Substitutions in a minibinder against SpoVG

The target is the putative septation protein SpoVG.

Target sequence: MEVTDVRLRRVNTEGRMRAIASITLDGEFVVHDIRVIDGNNGLFVAMPSKRTPDGEFRDIAHPINSNHRGKIQDAVLAEYHRLGEVEVEFEEAGAS

Starting binder: SMLRRMMLYIINDAFQVYIDLVKEDGGLTSRKSFLRHGERIFDDYAHVQIRKAGSAALARNKRRMKRVLLRMLRREYRRMARELNQ

Folding the sequences together gives this model.
């Protein structure tokens, strides 16, 4: 299983959420609502979950071994940082 | 020991991060959902922390850390639920 695409939007909230992402697996399957979370010691990637209208928590999708979890987290965080770098370059170009 | 201190650090951090997320996401769910959600957040959080530490010993103890965290979350759920019903 390989992550073949990441689509990510950075968010600016007062809470811990920093981005929302979708990933494509093996060019064939998309998982939505993956979140980048600001932990106390750096960012991590939370798998999608949903609070239902009746107040229950529902799992959507998650890896069942650490190798696949690592591939997903690495790909999502790489895209997060890449978009952050693009934003910095845009602002610096505007300032010069 | 070093391992024990690192485990307790990860457990306490995961607890704090998860409780903050619960409050941000609209508050307390049922107890079953609260514990299941906490387990999922721990899996994601602990992966990053264990990898940063580069410690096979931490990785081998992931289930133990999760068990301790869930015990803490059961106790915290009772406290939070009691406050809402007052």
């Amino acid at each position: 299983m390989e992550v073949t695409d990441v689509r990510l939007r950075r968010v600016n909230t007062e809470g811990r959420m920093r981005a929302i992402a979708s990933i494509t697996l093996d060019g064939e399957f998309v998982v939505h609502d993956i979140r980048v979370i600001d932990g106390n010691n750096g960012l991590f990637v939370a798998m999608p979950s949903k609070r239902t209208p009746d107040g229950e928590f529902r799992d959507i999708a998650h890896p069942i071994n650490s190798n696949h979890r690592g591939k997903i987290q690495d790909a999502v965080l790489a895209e997060y940082h890449r978009l952050g770098e693009v934003e910095v370059e845009f602002e610096e170009a505007g300032a010069s | 020991s070093m391992l024990r201190r690192m485990m307790l650090y990860i457990i306490n951090d995961a607890f704090q991060v998860y409780i903050d997320l619960v409050k941000e996401d609209g508050g307390l769910t049922s107890r079953k959902s609260f514990l299941r959600h906490g387990e999922r957040i721990f899996d994601d959080y602990a992966h990053v922390q264990i990898r940063k530490a580069g410690s096979a010993a931490l990785a081998r103890n992931k289930r133990r850390m999760k068990r301790v965290l869930l015990r803490m979350l059961r106790r915290e759920y009772r406290r939070m639920a009691r406050e809402l019903n007052q």

All structures and binding effects described here are computed predictions, plausible but unmeasured.

Trial 1. Problem: The starting binder is the first parent, meaning the best design so far. Its Val17 rests against target Arg16 and Phe44, while Glu24 touches target Gly15 and hydrogen-bonds to the Arg16 backbone. What follows from Val17 to Met with Glu24 to Asp? Solution: A large predicted loss, with no reliable placement of the binder. Methionine may crowd its site, or the shorter aspartate may fall short of the backbone.

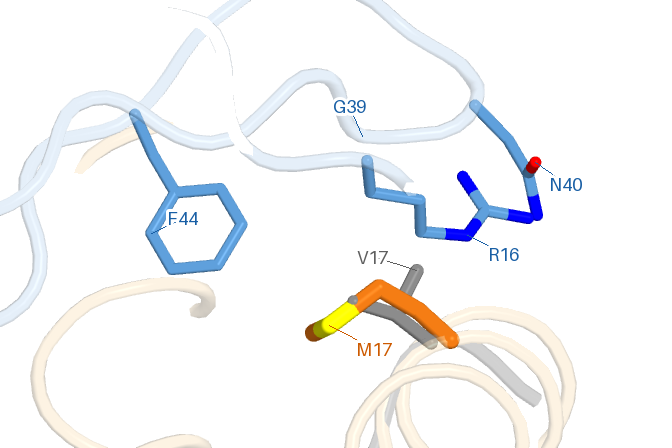
Val17 to Met near target Arg16 and Phe44, with the old side chain gray, the new one orange and target residues blue. The close-ups each come from a single predicted structure, whose polar contacts are dashed; the text goes by what most predictions agree on, which may be fewer bonds.

Trial 2. Problem: In the binder's second helix, His37 lies against target Phe57. Arg40 touches target Phe57 and His62 and forms a salt bridge with Asp59. How do His37 to Tyr and Arg40 to His fare? Solution: The pair is predicted to be damaging. Tyr37 adds contact with target Ser49, but His40 reaches only Asp59, through a hydrogen bond. The shorter side chain may cover too little surface.

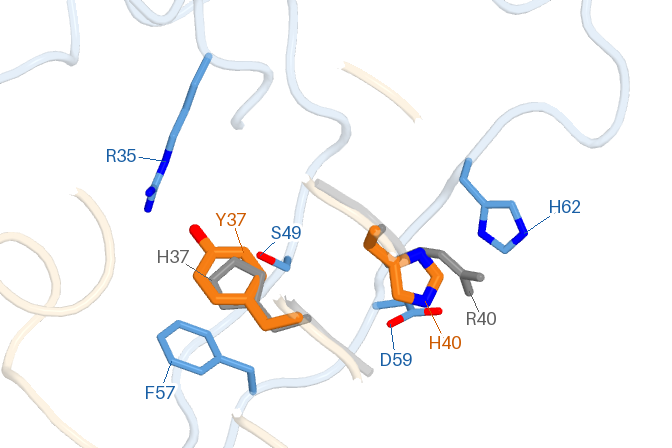
His37 to Tyr and Arg40 to His, with target Ser49, Phe57, Asp59 and His62.

Trial 3. Problem: Binder Gly27, in the loop, makes a backbone hydrogen bond to target Arg51, and Gln49 grazes target Asn41. What do Gly27 to Asp and Gln49 to Asn do? Solution: They bring a predicted loss. Asp27 keeps its bond and Asn49 gains one to target Asn41, but binder Asp13 loses its bond to Asn41 and Asp25 its backbone bond to Arg51. Replacing flexible glycine may distort the loop.

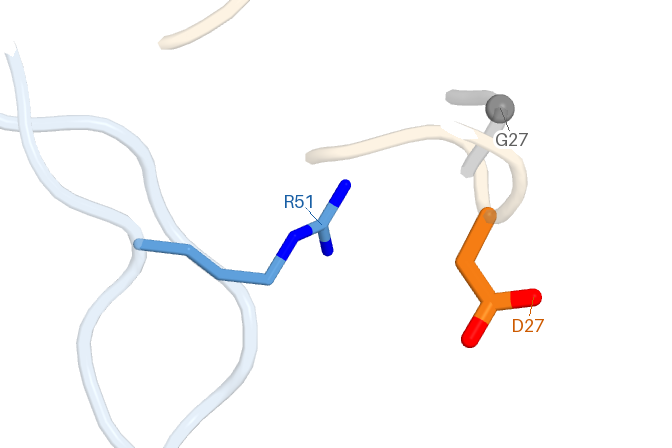
Gly27 to Asp beside target Arg51.

Trial 4. Problem: In the first helix, binder Leu21 meets target Ile37, and Glu24 meets target Gly15 and Arg16. What is expected of Leu21 to Glu with Glu24 to Asn? Solution: The change is predicted to be severely damaging, and the docking becomes uncertain. A charge against hydrophobic Ile37 is probably costly, as shortening residue 24 may also be.

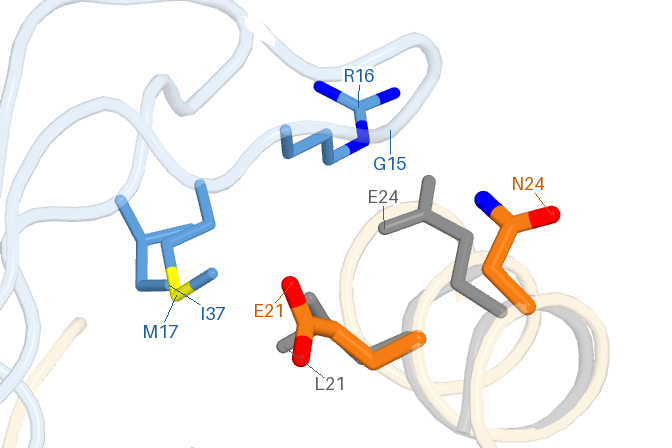
Leu21 to Glu and Glu24 to Asn, with target Gly15, Arg16 and Ile37.

Trial 5. Problem: Binder Tyr9 touches and hydrogen-bonds to target Asn41, while Gln16 only brushes target Arg16 and Asn40. How do Tyr9 to Pro and Gln16 to Glu compare with the parent? Solution: They give a large predicted gain and form the new parent. Pro9 has no persistent target contact, Glu16 hydrogen-bonds to target Asn40, and binder Val17 now also reaches target Gly39. An acid may suit the neighborhood of Arg16, or proline may reshape the helix; their shares cannot be separated.

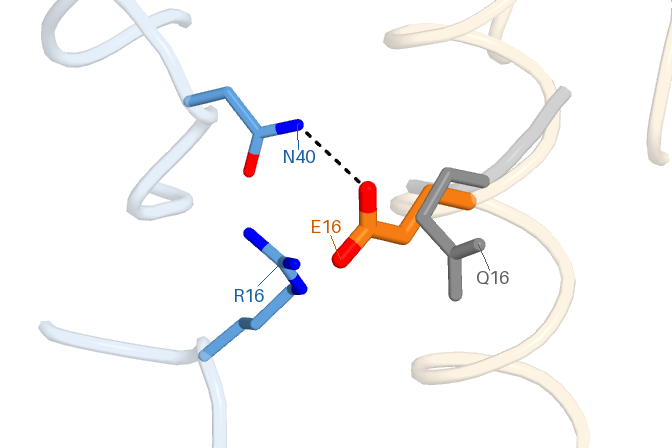
Gln16 to Glu near target Arg16 and Asn40.

Trial 6. Problem: Binder Gly26 bonds through its backbone to target Arg51. Asp44 sits against target Phe44, Val45 and Ala46, hydrogen-bonds with Met47 and Gln73, and pairs with Arg69. What happens with Gly26 to Tyr and Asp44 to Ile? Solution: The predicted loss is large, leaving no dependable model of the complex. Isoleucine cannot reproduce aspartate's polar side-chain interactions, and tyrosine may strain the loop.

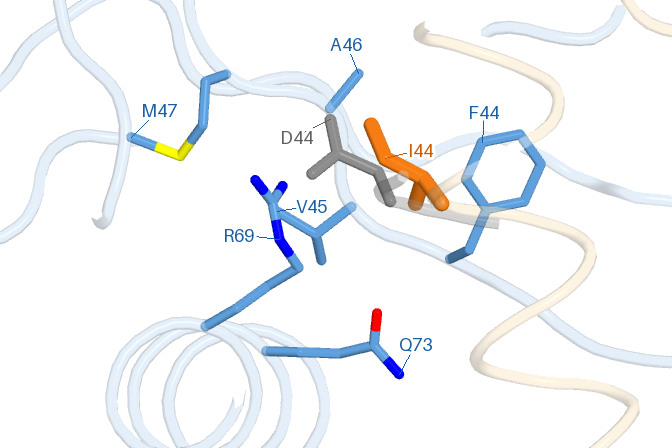
Asp44 to Ile amid target Phe44, Met47, Arg69 and Gln73.

Trial 7. Problem: Binder Glu24 hydrogen-bonds to the target's Arg16 backbone, and Arg40 engages target Phe57, Asp59 and His62. What comes of Glu24 to Arg and Arg40 to Gln? Solution: Together they are predicted to be highly damaging. Arg24 touches target Gly15 without the hydrogen bond, Gln40 merely contacts Asp59, and binder Leu28 loses its bond to target Arg51. Reduced reach at 40 and positive charge near target Arg16 could both contribute.

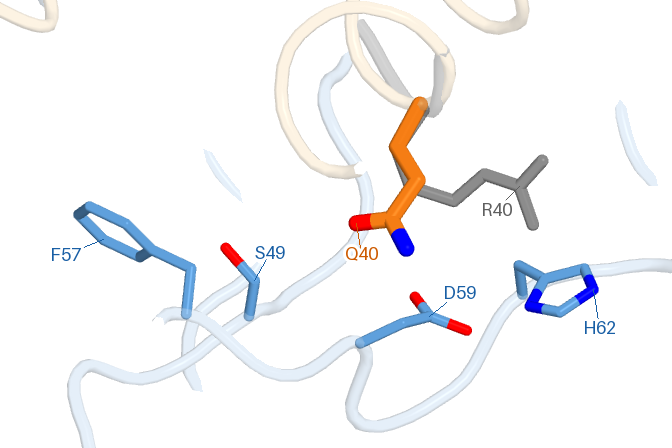
Arg40 to Gln, with target Phe57, Asp59 and His62.

Trial 8. Problem: In the second helix, binder Arg36 leans on target Phe57, and Tyr45 on target Phe44. What is the effect of Arg36 to Glu with Tyr45 to Phe? Solution: The pair is predicted to be advantageous and becomes the parent. Glu36 still touches Phe57, and Phe45 adds target Gly39, although binder Arg40 loses its salt bridge. Dropping the hydroxyl may let the ring settle better, but neither substitution is tested alone.

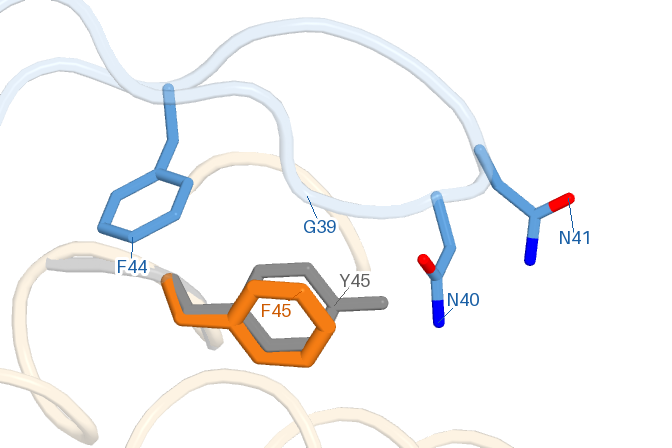
Tyr45 to Phe beside target Gly39 and Phe44.

Trial 9. Problem: Binder Glu16 hydrogen-bonds to target Asn40, and Val17 nestles among target Arg16, Gly39 and Phe44. Where do Glu16 to Asp and Val17 to Ile lead? Solution: They are predicted to be tolerated, with essentially no change, so the parent stays. Ile17 keeps valine's contacts, plausibly because it branches similarly. Asp16 only skims target Arg16, suggesting that the bond to Asn40 is dispensable.

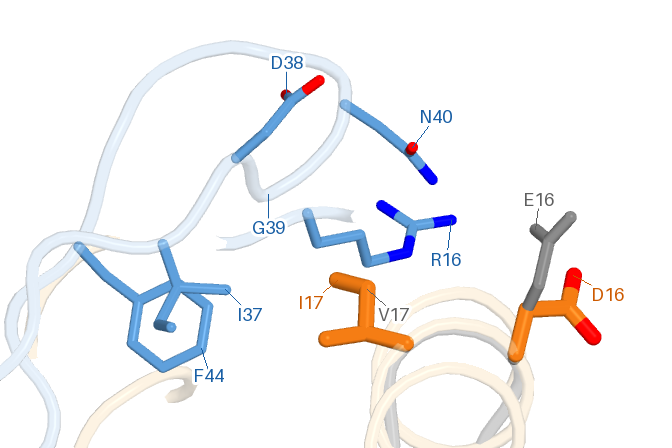
Glu16 to Asp and Val17 to Ile, with target Arg16, Gly39, Asn40 and Phe44.

Trial 10. Problem: In the loop, binder Leu28 makes a backbone bond to target Arg51, and Thr29 touches target Glu56. How does the design respond to Leu28 to Met and Thr29 to Ile? Solution: With a large predicted loss. Met28 hardly reaches Arg51, Ile29 shifts to target Phe57, and binder Asp25 loses its links to target Arg35 and Arg51. The loop appears to slip out of position.

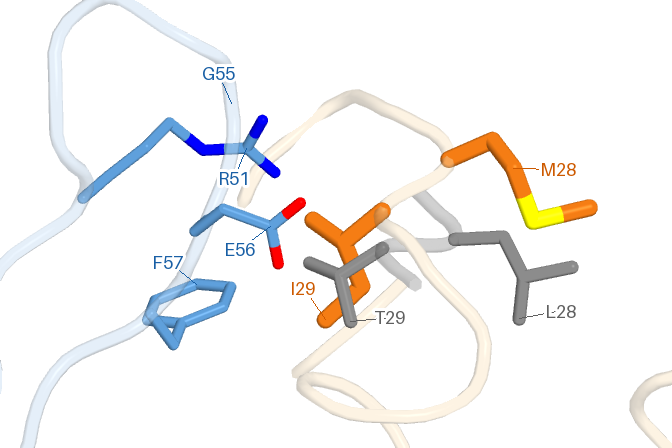
Leu28 to Met and Thr29 to Ile near target Arg51, Glu56 and Phe57.

Trial 11. Problem: Binder Glu16 bonds to target Asn40, and Ile41 presses against target Phe44. What results from Glu16 to Trp and Ile41 to Trp? Solution: A heavy loss is predicted, and no convincing bound arrangement emerges. Tryptophan may be too bulky at either site.

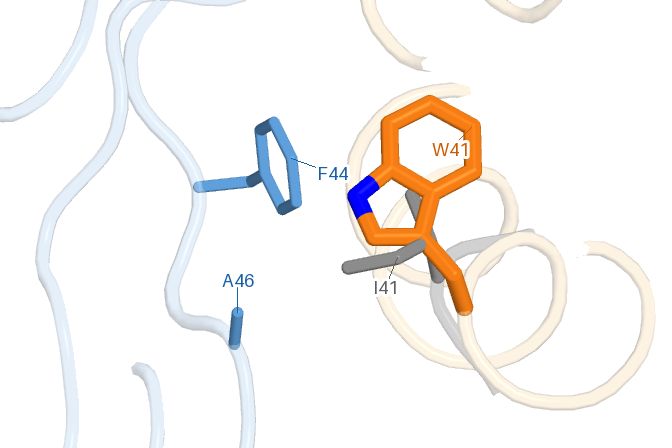
Ile41 to Trp beside target Phe44 and Ala46.

Trial 12. Problem: Binder Ser33 hydrogen-bonds to target Glu56 and the Phe57 backbone, while His47 covers Ser66, Arg69 and Gly70 on a target helix. What about Ser33 to Val with His47 to Ser? Solution: This is predicted to be very damaging. Val33 stays in contact but forms no hydrogen bonds, and Ser47 touches only Arg69. These losses probably outweigh binder Arg40 regaining its salt bridge.

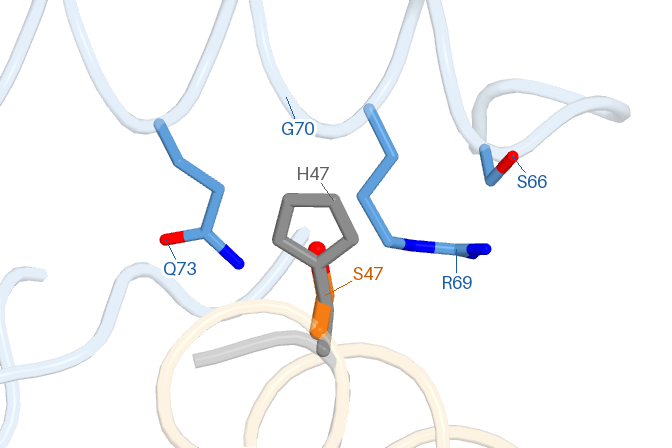
His47 to Ser facing target Ser66, Arg69 and Gly70.

Trial 13. Problem: Binder Gly26 bonds to target Arg51, and Phe45 lies against target Gly39 and Phe44. How do Gly26 to Trp and Phe45 to Val perform? Solution: The outcome is a large predicted loss. Trp26 contacts target Phe57 instead, binder Asp25 also loses its bond to Arg51, and Val45 touches only Phe44. A displaced loop and an underfilled hydrophobic site are both plausible causes.

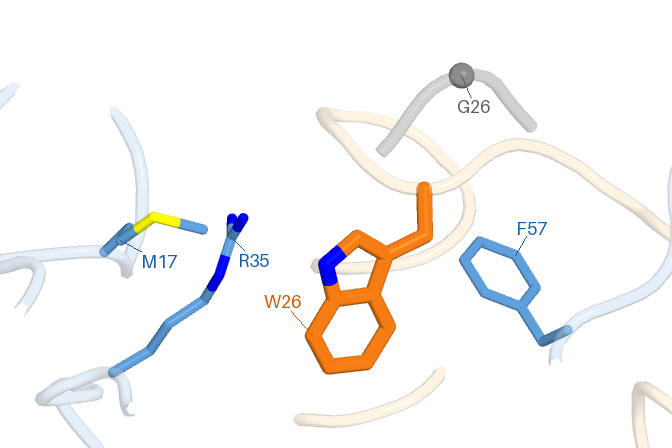
Gly26 to Trp near target Met17, Arg35 and Phe57, with the old binder overlaid on the new pose.

Trial 14. Problem: Late in the second helix, binder Arg51 forms a salt bridge with target Asp74, and Lys52 hydrogen-bonds to the target's Asn41 backbone. What do Arg51 to Leu and Lys52 to Tyr yield? Solution: A predicted loss. Leu51 makes no lasting contact, and Tyr52 just grazes target Asn41 and Leu43, so the polar anchors seem to go unreplaced.

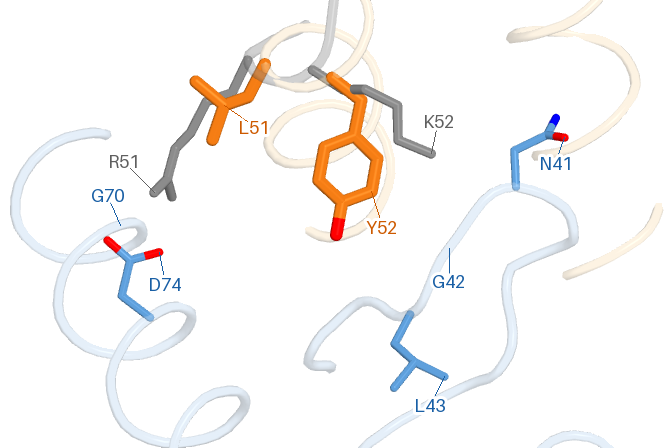
Arg51 to Leu and Lys52 to Tyr, with target Asn41, Leu43 and Asp74.

Trial 15. Problem: Binder Gly26 bonds to target Arg51, and Glu36 touches target Phe57. What follows from Gly26 to Glu and Glu36 to Phe? Solution: They are predicted to be strongly damaging. Glu26 keeps its backbone bond and Phe36 adds target Asp59, but binder Asp25 and Leu28 lose their bonds to Arg51, and Asp25 its salt bridge with target Arg35. The loop may depend on a conformation that glycine adopts most easily.

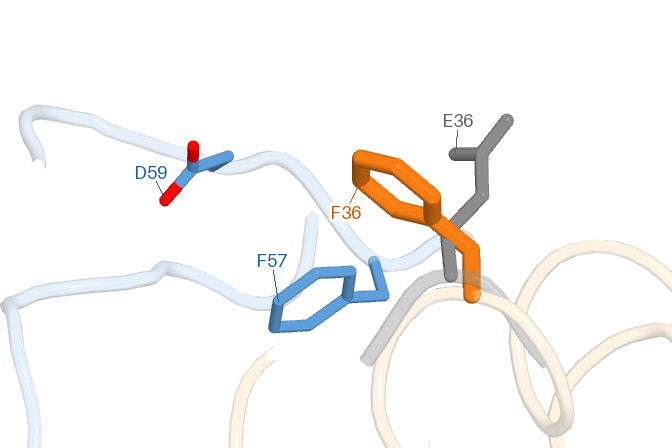
Glu36 to Phe beside target Phe57 and Asp59.

Trial 16. Problem: Binder Val17 contacts target Arg16, Gly39 and Phe44, and Lys52 bonds to the target's Asn41 backbone. How do Val17 to Leu and Lys52 to Arg fare? Solution: A loss is predicted. Arg52 keeps the bond and adds contact with Asn41, whereas Leu17 loses Gly39. With the methionine and isoleucine variants, this hints that position 17 prefers branching next to the backbone.

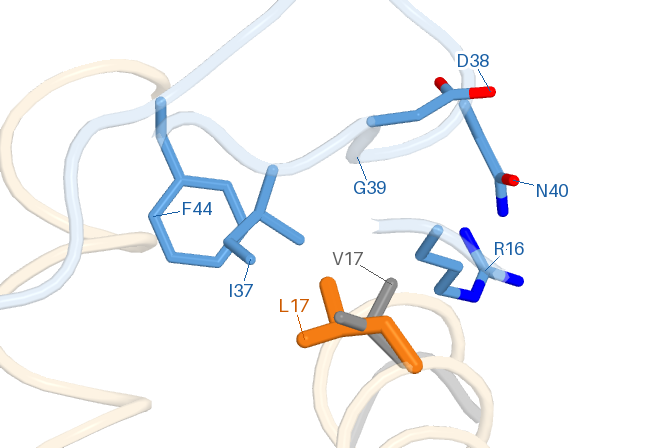
Val17 to Leu among target Arg16, Gly39 and Phe44.

The best design comes from trial 8 and carries Tyr9 to Pro, Gln16 to Glu, Arg36 to Glu and Tyr45 to Phe. It has a confidently modelled interface and a large predicted gain over the start.

Final binder: SMLRRMMLPIINDAFEVYIDLVKEDGGLTSRKSFLEHGERIFDDFAHVQIRKAGSAALARNKRRMKRVLLRMLRREYRRMARELNQ

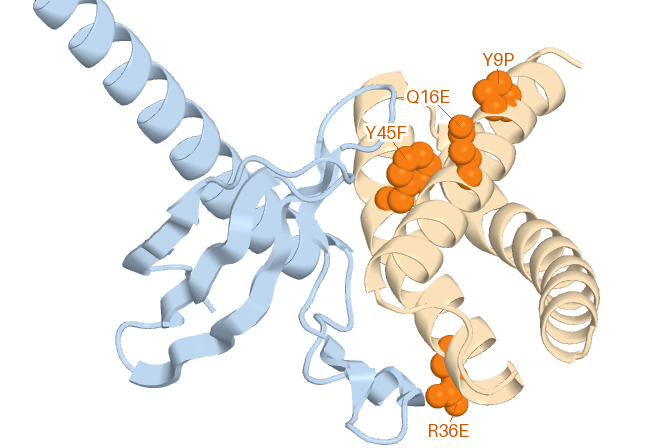
The final complex, with the target pale blue, the binder pale orange and substituted side chains as orange spheres.

Because substitutions came in pairs, preferences at single positions remain inferences. The predictions favor a fitted hydrophobic patch around target Ile37, Gly39 and Phe44: binder Val or Ile at 17, Leu21, Ile41 and Phe45. Around it they favor polar side chains of suitable reach: an acid at 16, Glu24 toward target Arg16, Ser33 toward Glu56, Arg40 across Phe57 and Asp59, Asp44 and His47 toward Arg69, and Arg51 and Lys52 toward Asp74 and Asn41, respectively. They also favor an intact binder loop, with Gly26 and Gly27 offering backbone to target Arg51 and the preceding Asp25 pairing with target Arg35. The changes to avoid, on these predictions, are replacing those glycines, adding bulk or charge to the hydrophobic patch, shortening long contacting side chains at 24, 40 or 47, and exchanging polar anchors for hydrophobic residues.